# An antibody Fv against a DUF3081 protein

The target was a DUF3081 domain-containing protein from Alteromonadales, and the binder was an antibody Fv.

Target sequence: MRIELQELKEEMIARGVNESIYAIDTLPSYEGFCIYDARSEIEVFYFERGNRFELQRFKDVQEAITCFKQLVFNEK

Starting design: VH: QVQLVQSGAEVKKPGASVKVSCKAFGYTFTSHSMHWVRQAPGQGLEWVGWILIVFGLAKYAQKFQGRVTMTRDTSISTAYMELSRLRSDDTAVYYCARDYKDGRYHYFDVWGQGTMVTVSS VL: DIQMTQSPSSVSASVGDRVTIACRASQDIKSDLNWYQQRPGKAPQLLIYAASTLQSGVPSRFSGSGSGTDFTLTINSLQPEDFATYYCQQTFLLDATFGGGTKLEIK

Predicted starting complex, target first:
């Protein structure tokens, strides 16, 4: 896992975010917002009960993290 | 009160399209997904598809793939289902239903009143 | 795809009877099974979710049981207002599929 994503995971845990509604570099058990290092790009997607819905792709990991956090925290 | 209010009955000829609306009241529209379910006269419930309201992402039952489009307008808390190239066996009541999540469990806790779509030559 | 097989397709019973309706899934759906009641000319209404949890406002004569592939709806002490069609539904997958329905007729 990239250092930026590891730091994001630690931040989400420290803020007490419900671990069942997001996933970092993996899939959630049922549904949630996902951020994933696909090597050539960072993917941000939604996953629900076996279905993957691609939202955005980024070359820059910090832009992906910003997008992902906006989705998880329902920020505009 | 949480409520889903659907558009009125429609009579269509084969080959036409129909667009049914479903207006949501009493809850944050973008916080839930929505399903569409139909019921032919004297028949059971048939799942048509699903839309994730916040993003407008949809998935359809295989038999409707290519003929159905589900959309929404979040500014007026309204979901839409459009069915094209209608045929007589599309005659049914079409329901919208809110997907409610309690923990990991999903269920349709609120249904619209239904919209009768009649397809006749 | 998950097929839901519901039985019986219809049943006639008297007020006060106990009625049992079965629902079988084509694969393990754990407890992701709901029951709906549909009265003639009305939209379906949720009775039970998560196999056995009664929705608020549902009379206690309704109960649900089962897990995995085999599920049961039971109505104890049948009332005249229970004349309706009952549907099971799986929500284990996003493609939420319904059983074929059970029509309950009151003698």
């Amino acid at each position: 896992m990239r250092i930026e994503l590891q730091e994001l995971k630690e931040e989400m845990i420290a803020r007490g975010v419900n671990e069942s509604i997001y996933a970092i570099d993996t899939l959630p058990s049922y549904e949630g917002f996902c951020i994933y290092d696909a090597r050539s790009e960072i993917e941000v997607f939604y996953f629900e009960r076996g279905n993957r819905f691609e939202l955005q792709r980024f070359k820059d990991v910090q832009e992906a993290i910003t997008c992902f956090k906006q989705l998880v925290f329902n920020e505009k | 009160q949480v409520q889903l209010v659907q558009s009125g009955a429609e009579v269509k000829k084969p080959g036409a399209s129909v667009k049914v609306s479903c207006k949501a009241f009493g809850y944050t529209f973008t916080s839930h997904s929505m399903h569409w379910v139909r019921q032919a006269p004297g028949q059971g419930l048939e799942w048509v598809g699903w839309i994730l309201i916040v993003f407008g992402l949809a998935k359809y039952a295989q038999k409707f793939q290519g003929r159905v489009t589900m959309t929404r307008d979040t500014s007026i808390s309204t979901a839409y289902m459009e069915l094209s190239r209608l045929r007589s066996d599309d005659t049914a009541v079409y329901y919208c239903a809110r997907d409610y999540k309690d923990g990991r469990y999903h269920y349709f806790d609120v249904w619209g009143q239904g919209t009768m779509v009649t397809v006749s030559s | 795809d998950i097929q839901m097989t519901q039985s019986p397709s219809s049943v006639s019973a008297s007020v006060g009877d106990r009625v049992t309706i079965a629902c079988r899934a084509s694969q393990d759906i754990k407890s992701d099974l709901n029951w709906y009641q549909q009265r003639p000319g009305k939209a379906p209404q949720l009775l039970i979710y998560a196999a056995s949890t009664l929705q608020s406002g549902v009379p206690s004569r309704f109960s649900g049981s089962g897990s995995g592939t085999d599920f049961t709806l039971t109505i104890n002490s049948l009332q005249p207002e229970d004349f309706a069609t009952y549907y099971c539904q799986q929500t284990f997958l996003l493609d939420a599929t319904f059983g074929g329905g059970t029509k309950l007729e009151i003698k």

All structures and outcomes were computed rather than measured, so every effect on binding is a prediction. Numbering is sequential along each chain, and binder residues carry the prefix VH or VL.

The starting design sat across the target's strands and adjoining loops. CDR-H2 covered a largely aromatic surface: VH W50 and VH L57 lay against target F53, VH L52 against target Y46, and VH F55 against target F33, L55 and L71. VH K59 hydrogen-bonded to target N51.

CDR-H3 made more polar contacts. VH K101 formed a salt bridge with target E31, and VH D99 formed one with target R49 while lying near the like charge of target E48. VH R104 and VH H106 hydrogen-bonded to target Y30 and E31, respectively. In CDR-L3, VL T91 made a backbone hydrogen bond to target R49, and VL L94 rested among target E48, R49, N51 and F53.

Each trial was compared with the reference, the best design up to that point.

## 1. VH H106E

With VH H106E in the variant, the reference was predicted to be by far the better binder. The histidine had hydrogen-bonded to target E31 and lain against both E31 and R49. The variant could not be placed reliably, so its contacts were unknown. Losing the imidazole's combination of bonding and packing was a likely cause, and a carboxylate seemed a poor partner for target E31.

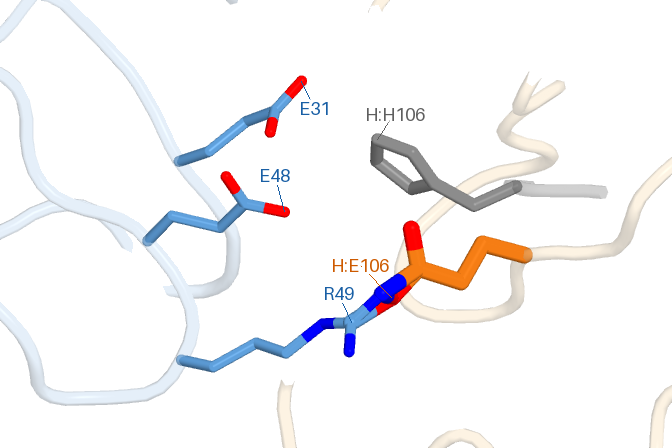
VH H106E near target E31, E48 and R49, with the old side chain gray, the new one orange and target residues blue. The close-ups each come from a single predicted structure, whose polar contacts are dashed; some don't hold up in repeat predictions, and the text doesn't count them.

## 2. VH L52M and VH K101N

The variant carrying VH L52M and VH K101N was expected to bind far more weakly than the reference. VH L52 had contacted target Y46, and VH K101 had paired with target E31. No dependable pose emerged. A short, neutral asparagine could not preserve that salt bridge, which may have mattered, but neither substitution was tested alone.

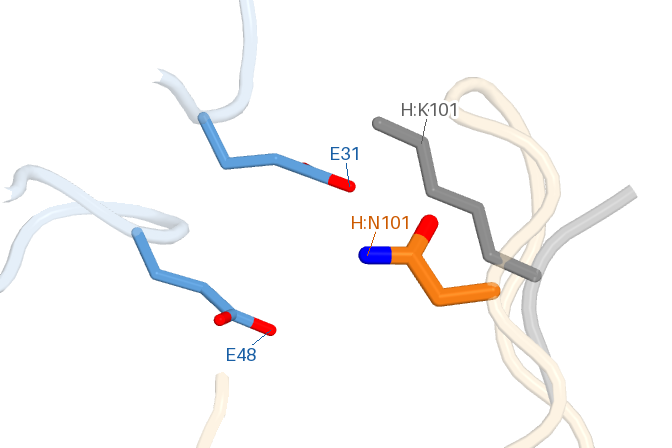
VH K101N, laid onto the earlier design's pose, with target E31 and E48.

## 3. VH R104S and VL D32H

After VH R104S and VL D32H, the modelled complex remained about as strong as before. Serine still touched target Y30 but lacked the arginine's hydrogen bond. VL D32 had only grazed that tyrosine, and histidine made no lasting contact.

Elsewhere, VH W50 reached target E48, VH K59 reached target F53, and VH D99 no longer lay near target E48, while VH F55 lost target L55. These gains and losses may have balanced. The pair was not kept.

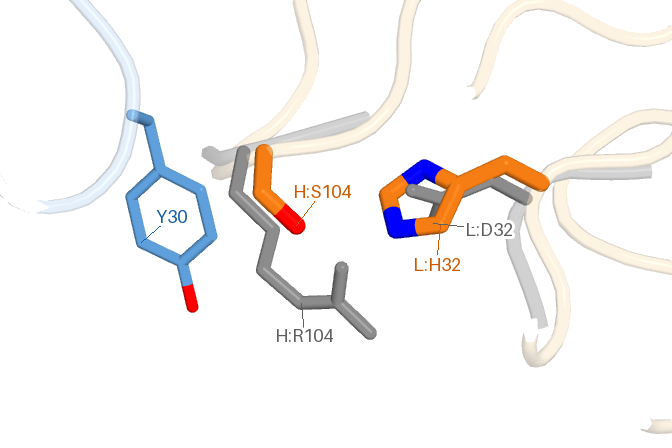
VH R104S and VL D32H with target Y30.

## 4. VL L93V

When VL L93V was applied, predicted binding stayed about flat. Leucine and valine each only brushed target R49, so shortening the side chain presumably gave up little. The hydrogen bond from VH K59 to target N51 disappeared without evident cost. The reference was unchanged.

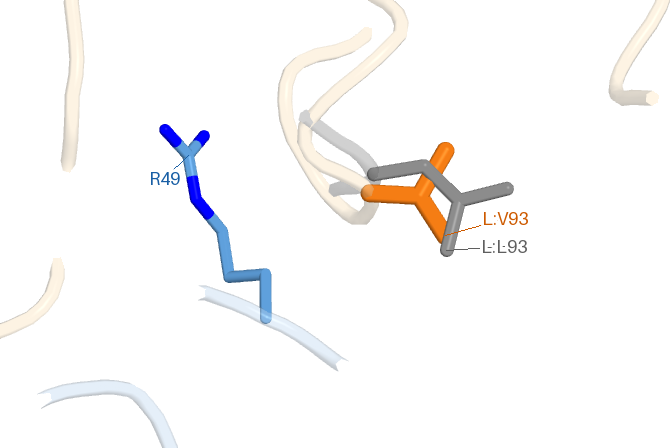
VL L93V with target R49.

## 5. VL T91W

Set against the reference, the VL T91W variant was computed to be a roughly equivalent binder. The backbone hydrogen bond to target R49 survived, and the broad indole added packing against target E48 and R49. VH W50 also met target E48, and VH H106 gained a hydrogen bond to target R49.

However, VH D99 lost its salt bridge to target R49, along with its unfavorable approach to E48, and VH K59 lost its bond to target N51. The new contacts apparently only offset the losses, and the substitution was set aside.

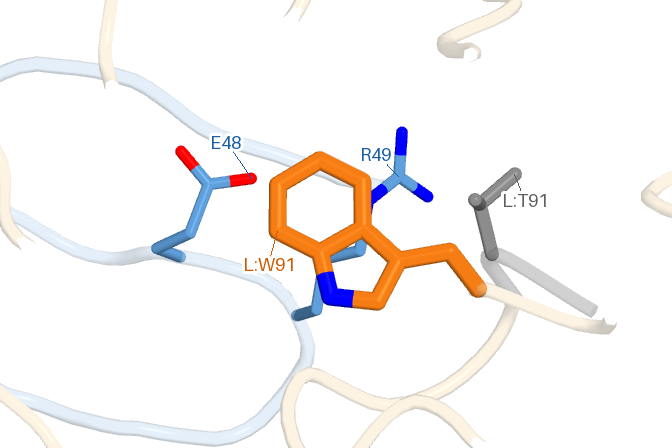
VL T91W with target E48 and R49.

## 6. VH R104W

VH R104W left the reference as much the better predicted binder. Arginine had rested against target Y30 and hydrogen-bonded to it, whereas the tryptophan variant had no trustworthy pose. Since serine had been tolerated here in trial 3, albeit with a second substitution, the rigid bulk of the indole seemed a likelier problem than the missing arginine.

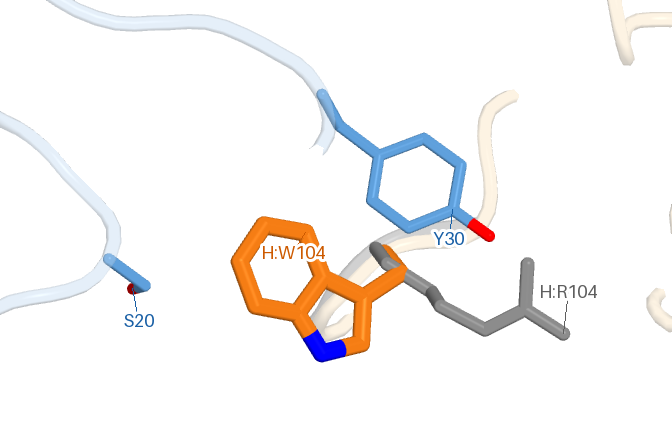
VH R104W, laid onto the earlier design's pose, with target S20 and Y30.

## 7. VH H106Q

The VH H106Q variant was expected to show far weaker binding than the reference. Its position on the target was uncertain. Glutamine is neutral and can donate a hydrogen bond, yet it did not stand in for the histidine at target E31 and R49. This suggested that the ring's shape and bonding geometry mattered, beyond the avoidance of negative charge.

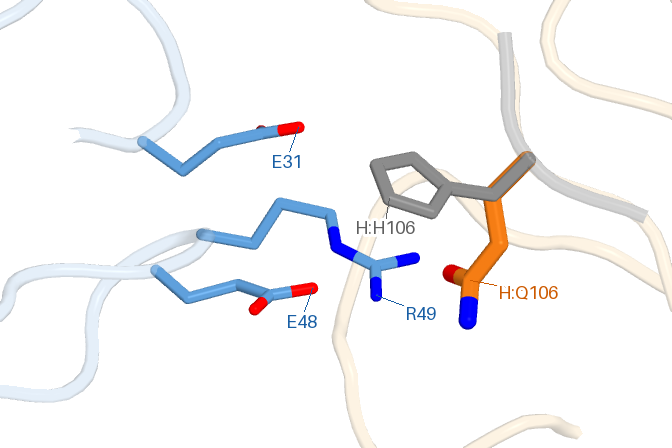
VH H106Q, laid onto the earlier design's pose, with target E31, E48 and R49.

## 8. VH H106D

Owing to VH H106D, the modelled complex weakened. Again no reliable pose was found, and removal of the histidine's contacts with target E31 and R49 was the probable cause. The penalty was smaller than with glutamate or glutamine, a difference the contacts did not explain. The starting design remained the reference.

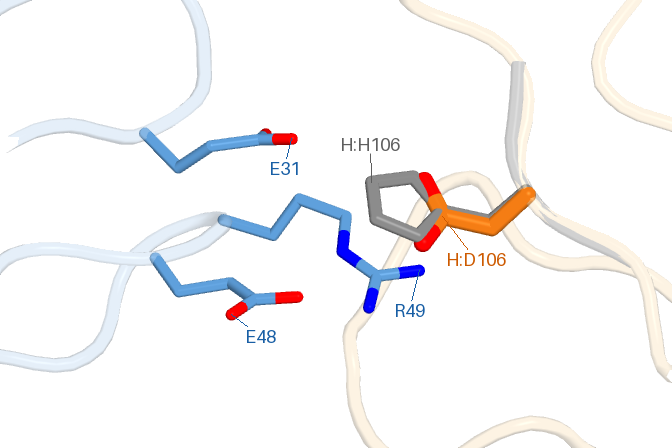
VH H106D, laid onto the earlier design's pose, with target E31, E48 and R49.

## 9. VH V54K

When VH V54K was applied, predicted binding went up. The valine in CDR-H2 had made no persistent contact with the target, whereas lysine hydrogen-bonded to target N74, in a loop. Its longer, flexible side chain presumably brought a donor within reach of a polar partner that valine could not use. This variant became the reference.

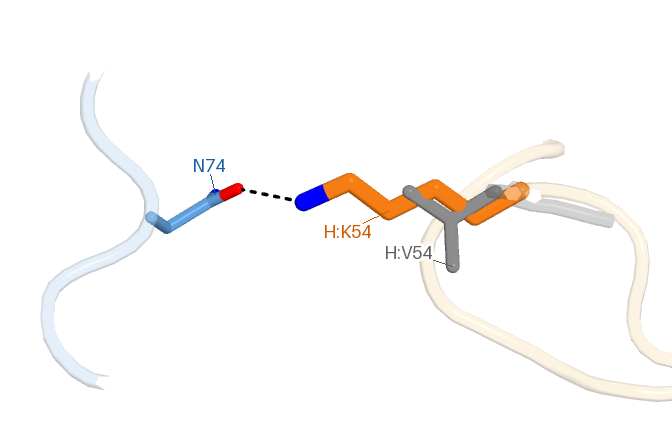
VH V54K with target N74.

## 10. VH F55L

Compared with the new reference, the VH F55L variant was a stronger predicted binder. Phenylalanine had lain against target F33 and the helix residue L71, while leucine contacted target F33 and L55, both in strands. VH K54 exchanged its hydrogen bond to target N74 for one to the backbone of target L71, and VH L57 gained contact with target Y46.

A smaller side chain that was still hydrophobic may have let the loop settle more comfortably. The substitution was carried forward with VH V54K.

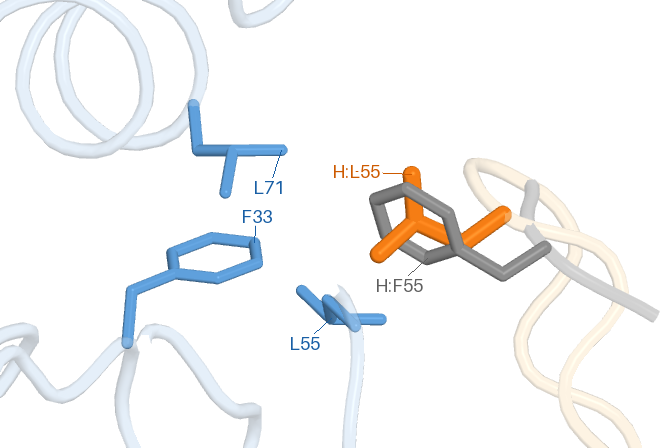
VH F55L with target F33, L55 and L71.

## 11. VH L52N and VL L93F

With VH L52N and VL L93F in place, the reference was predicted to be outperformed. Asparagine only skimmed target Y46, where VH L52 had packed, and VL F93 was as marginal to target R49 as the leucine had been.

The new contacts arose nearby: VH L55 met target Y46 while leaving target L55, and VL F92 settled against target Y30. Hydrogen bonds from VH K54 to the target L71 backbone and from VH K59 to target N51 were lost. Better packing on the tyrosines may have outweighed those losses, although neither substitution could be credited separately. Both entered the reference.

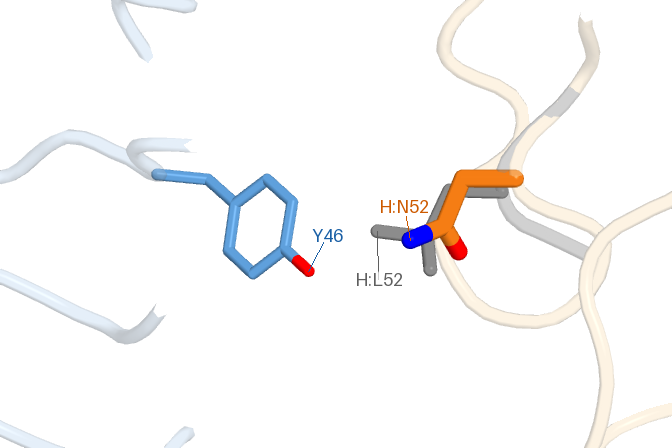
VH L52N with target Y46.

## 12. VH W50M and VH H106F

The variant combining VH W50M and VH H106F was expected to bind far more weakly than the reference. VH W50 had covered target E48 and F53, while VH H106 had bonded to target E31 and touched R49. The variant could not be positioned with confidence. Methionine lacks the indole's broad face, and phenylalanine offers a ring without a hydrogen-bonding group, so either change or both could have been responsible.

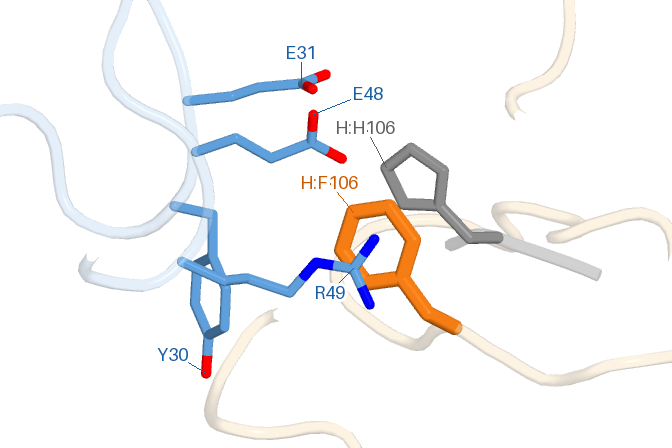
VH H106F with target Y30, E31, E48 and R49.

## 13. VH K54H and VH L55M

Owing to VH K54H and VH L55M together, the computed complex weakened. Lysine had by then only grazed target L71 and N74, whereas histidine hydrogen-bonded to N74. Methionine retained the leucine's contacts with target F33 and Y46, and VH K59 regained its bond to target N51. These contacts did not account for the decline, and the pair was dropped despite its added hydrogen bonds.

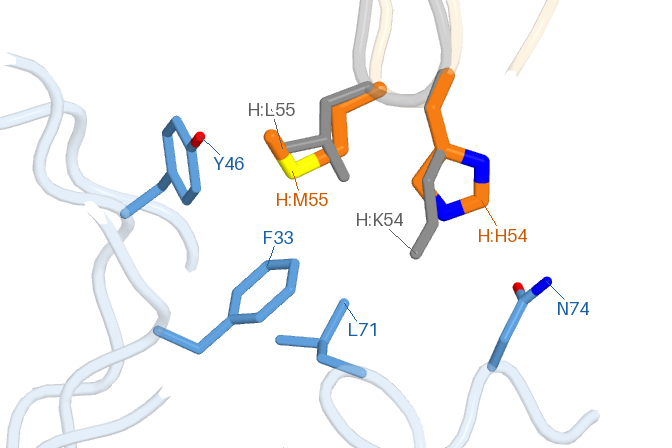
VH L55M and VH K54H with target F33, Y46, L71 and N74.

## 14. VH L55G

When VH L55G was applied, predicted binding fell sharply. Leucine had spanned target F33 and Y46, and the glycine variant yielded no credible pose. Removing the side chain probably left those rings uncovered and may also have loosened the loop. The earlier benefit of a smaller residue here evidently had a limit, and leucine stayed.

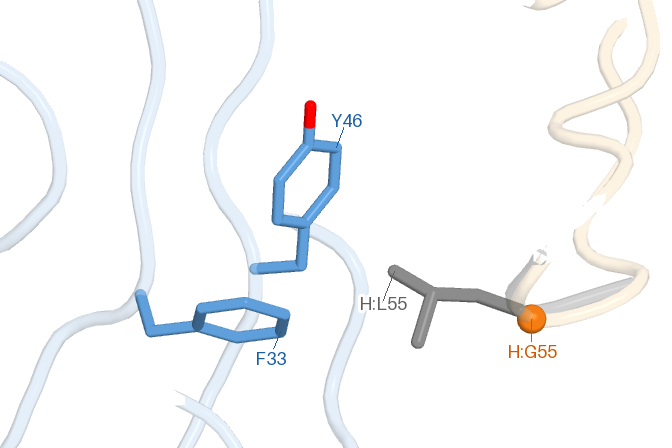
VH L55G, laid onto the earlier design's pose, with target F33 and Y46.

## 15. VL F92Y

Set against the reference, the VL F92Y variant was predicted to be about an equal binder. Both rings lay against target Y30, suggesting that the aromatic face supplied the contact and the hydroxyl added little. The phenylalanine was retained.

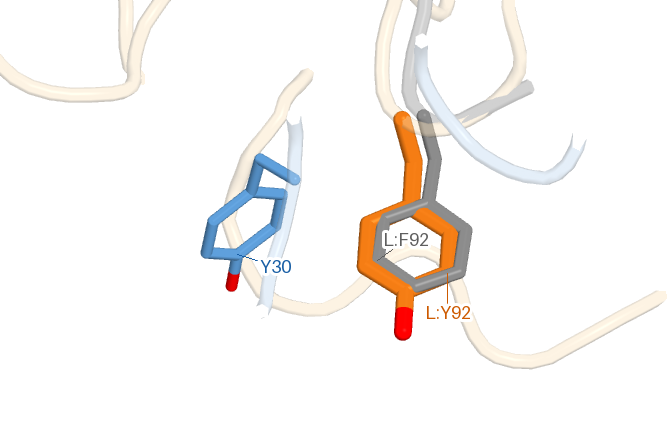
VL F92Y with target Y30.

## The final design and what the target favored

The best design came from trial 11 and carried VH L52N, VH V54K, VH F55L and VL L93F. It was predicted to bind far better than the start, and its interface was modelled with moderate confidence.

Final design: VH: QVQLVQSGAEVKKPGASVKVSCKAFGYTFTSHSMHWVRQAPGQGLEWVGWINIKLGLAKYAQKFQGRVTMTRDTSISTAYMELSRLRSDDTAVYYCARDYKDGRYHYFDVWGQGTMVTVSS VL: DIQMTQSPSSVSASVGDRVTIACRASQDIKSDLNWYQQRPGKAPQLLIYAASTLQSGVPSRFSGSGSGTDFTLTINSLQPEDFATYYCQQTFFLDATFGGGTKLEIK

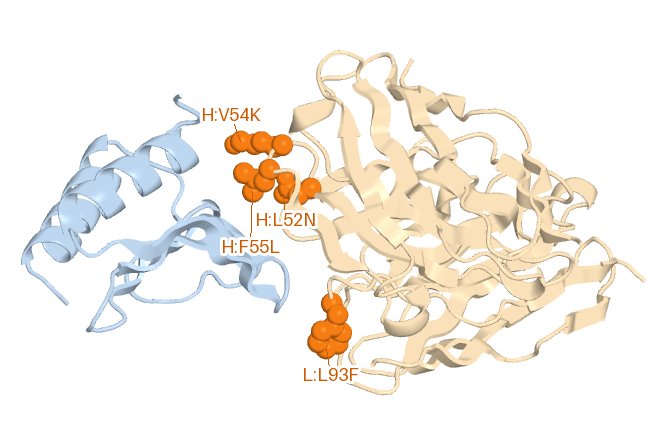
The whole final complex, with the target pale blue, the binder pale orange and side chains that differ from the start as orange spheres.

At target E31 and R49, the predictions favored histidine at VH 106 over the acidic and amide replacements tried. It was accompanied by salt bridges from VH K101 and VH D99, neither tested alone, and by a backbone hydrogen bond from VL 91, which accepted threonine or tryptophan.

Over target F33, Y46 and F53, the best design presented hydrophobic side chains at VH W50, VH L55, VH L57 and VL L94. Leucine was favored over phenylalanine at VH 55, and lysine over valine at the neighboring VH 54. VH N52 and VL F93 were supported only as a pair. Target Y30 was met by VH R104 and by an aromatic ring at VL 92, where phenylalanine and tyrosine served about equally.

The predictions argued against replacing VH H106, placing tryptophan at VH 104 or removing the side chain at VH 55. They also disfavored three VH pairs: L52M with K101N, W50M with H106F, and K54H with L55M.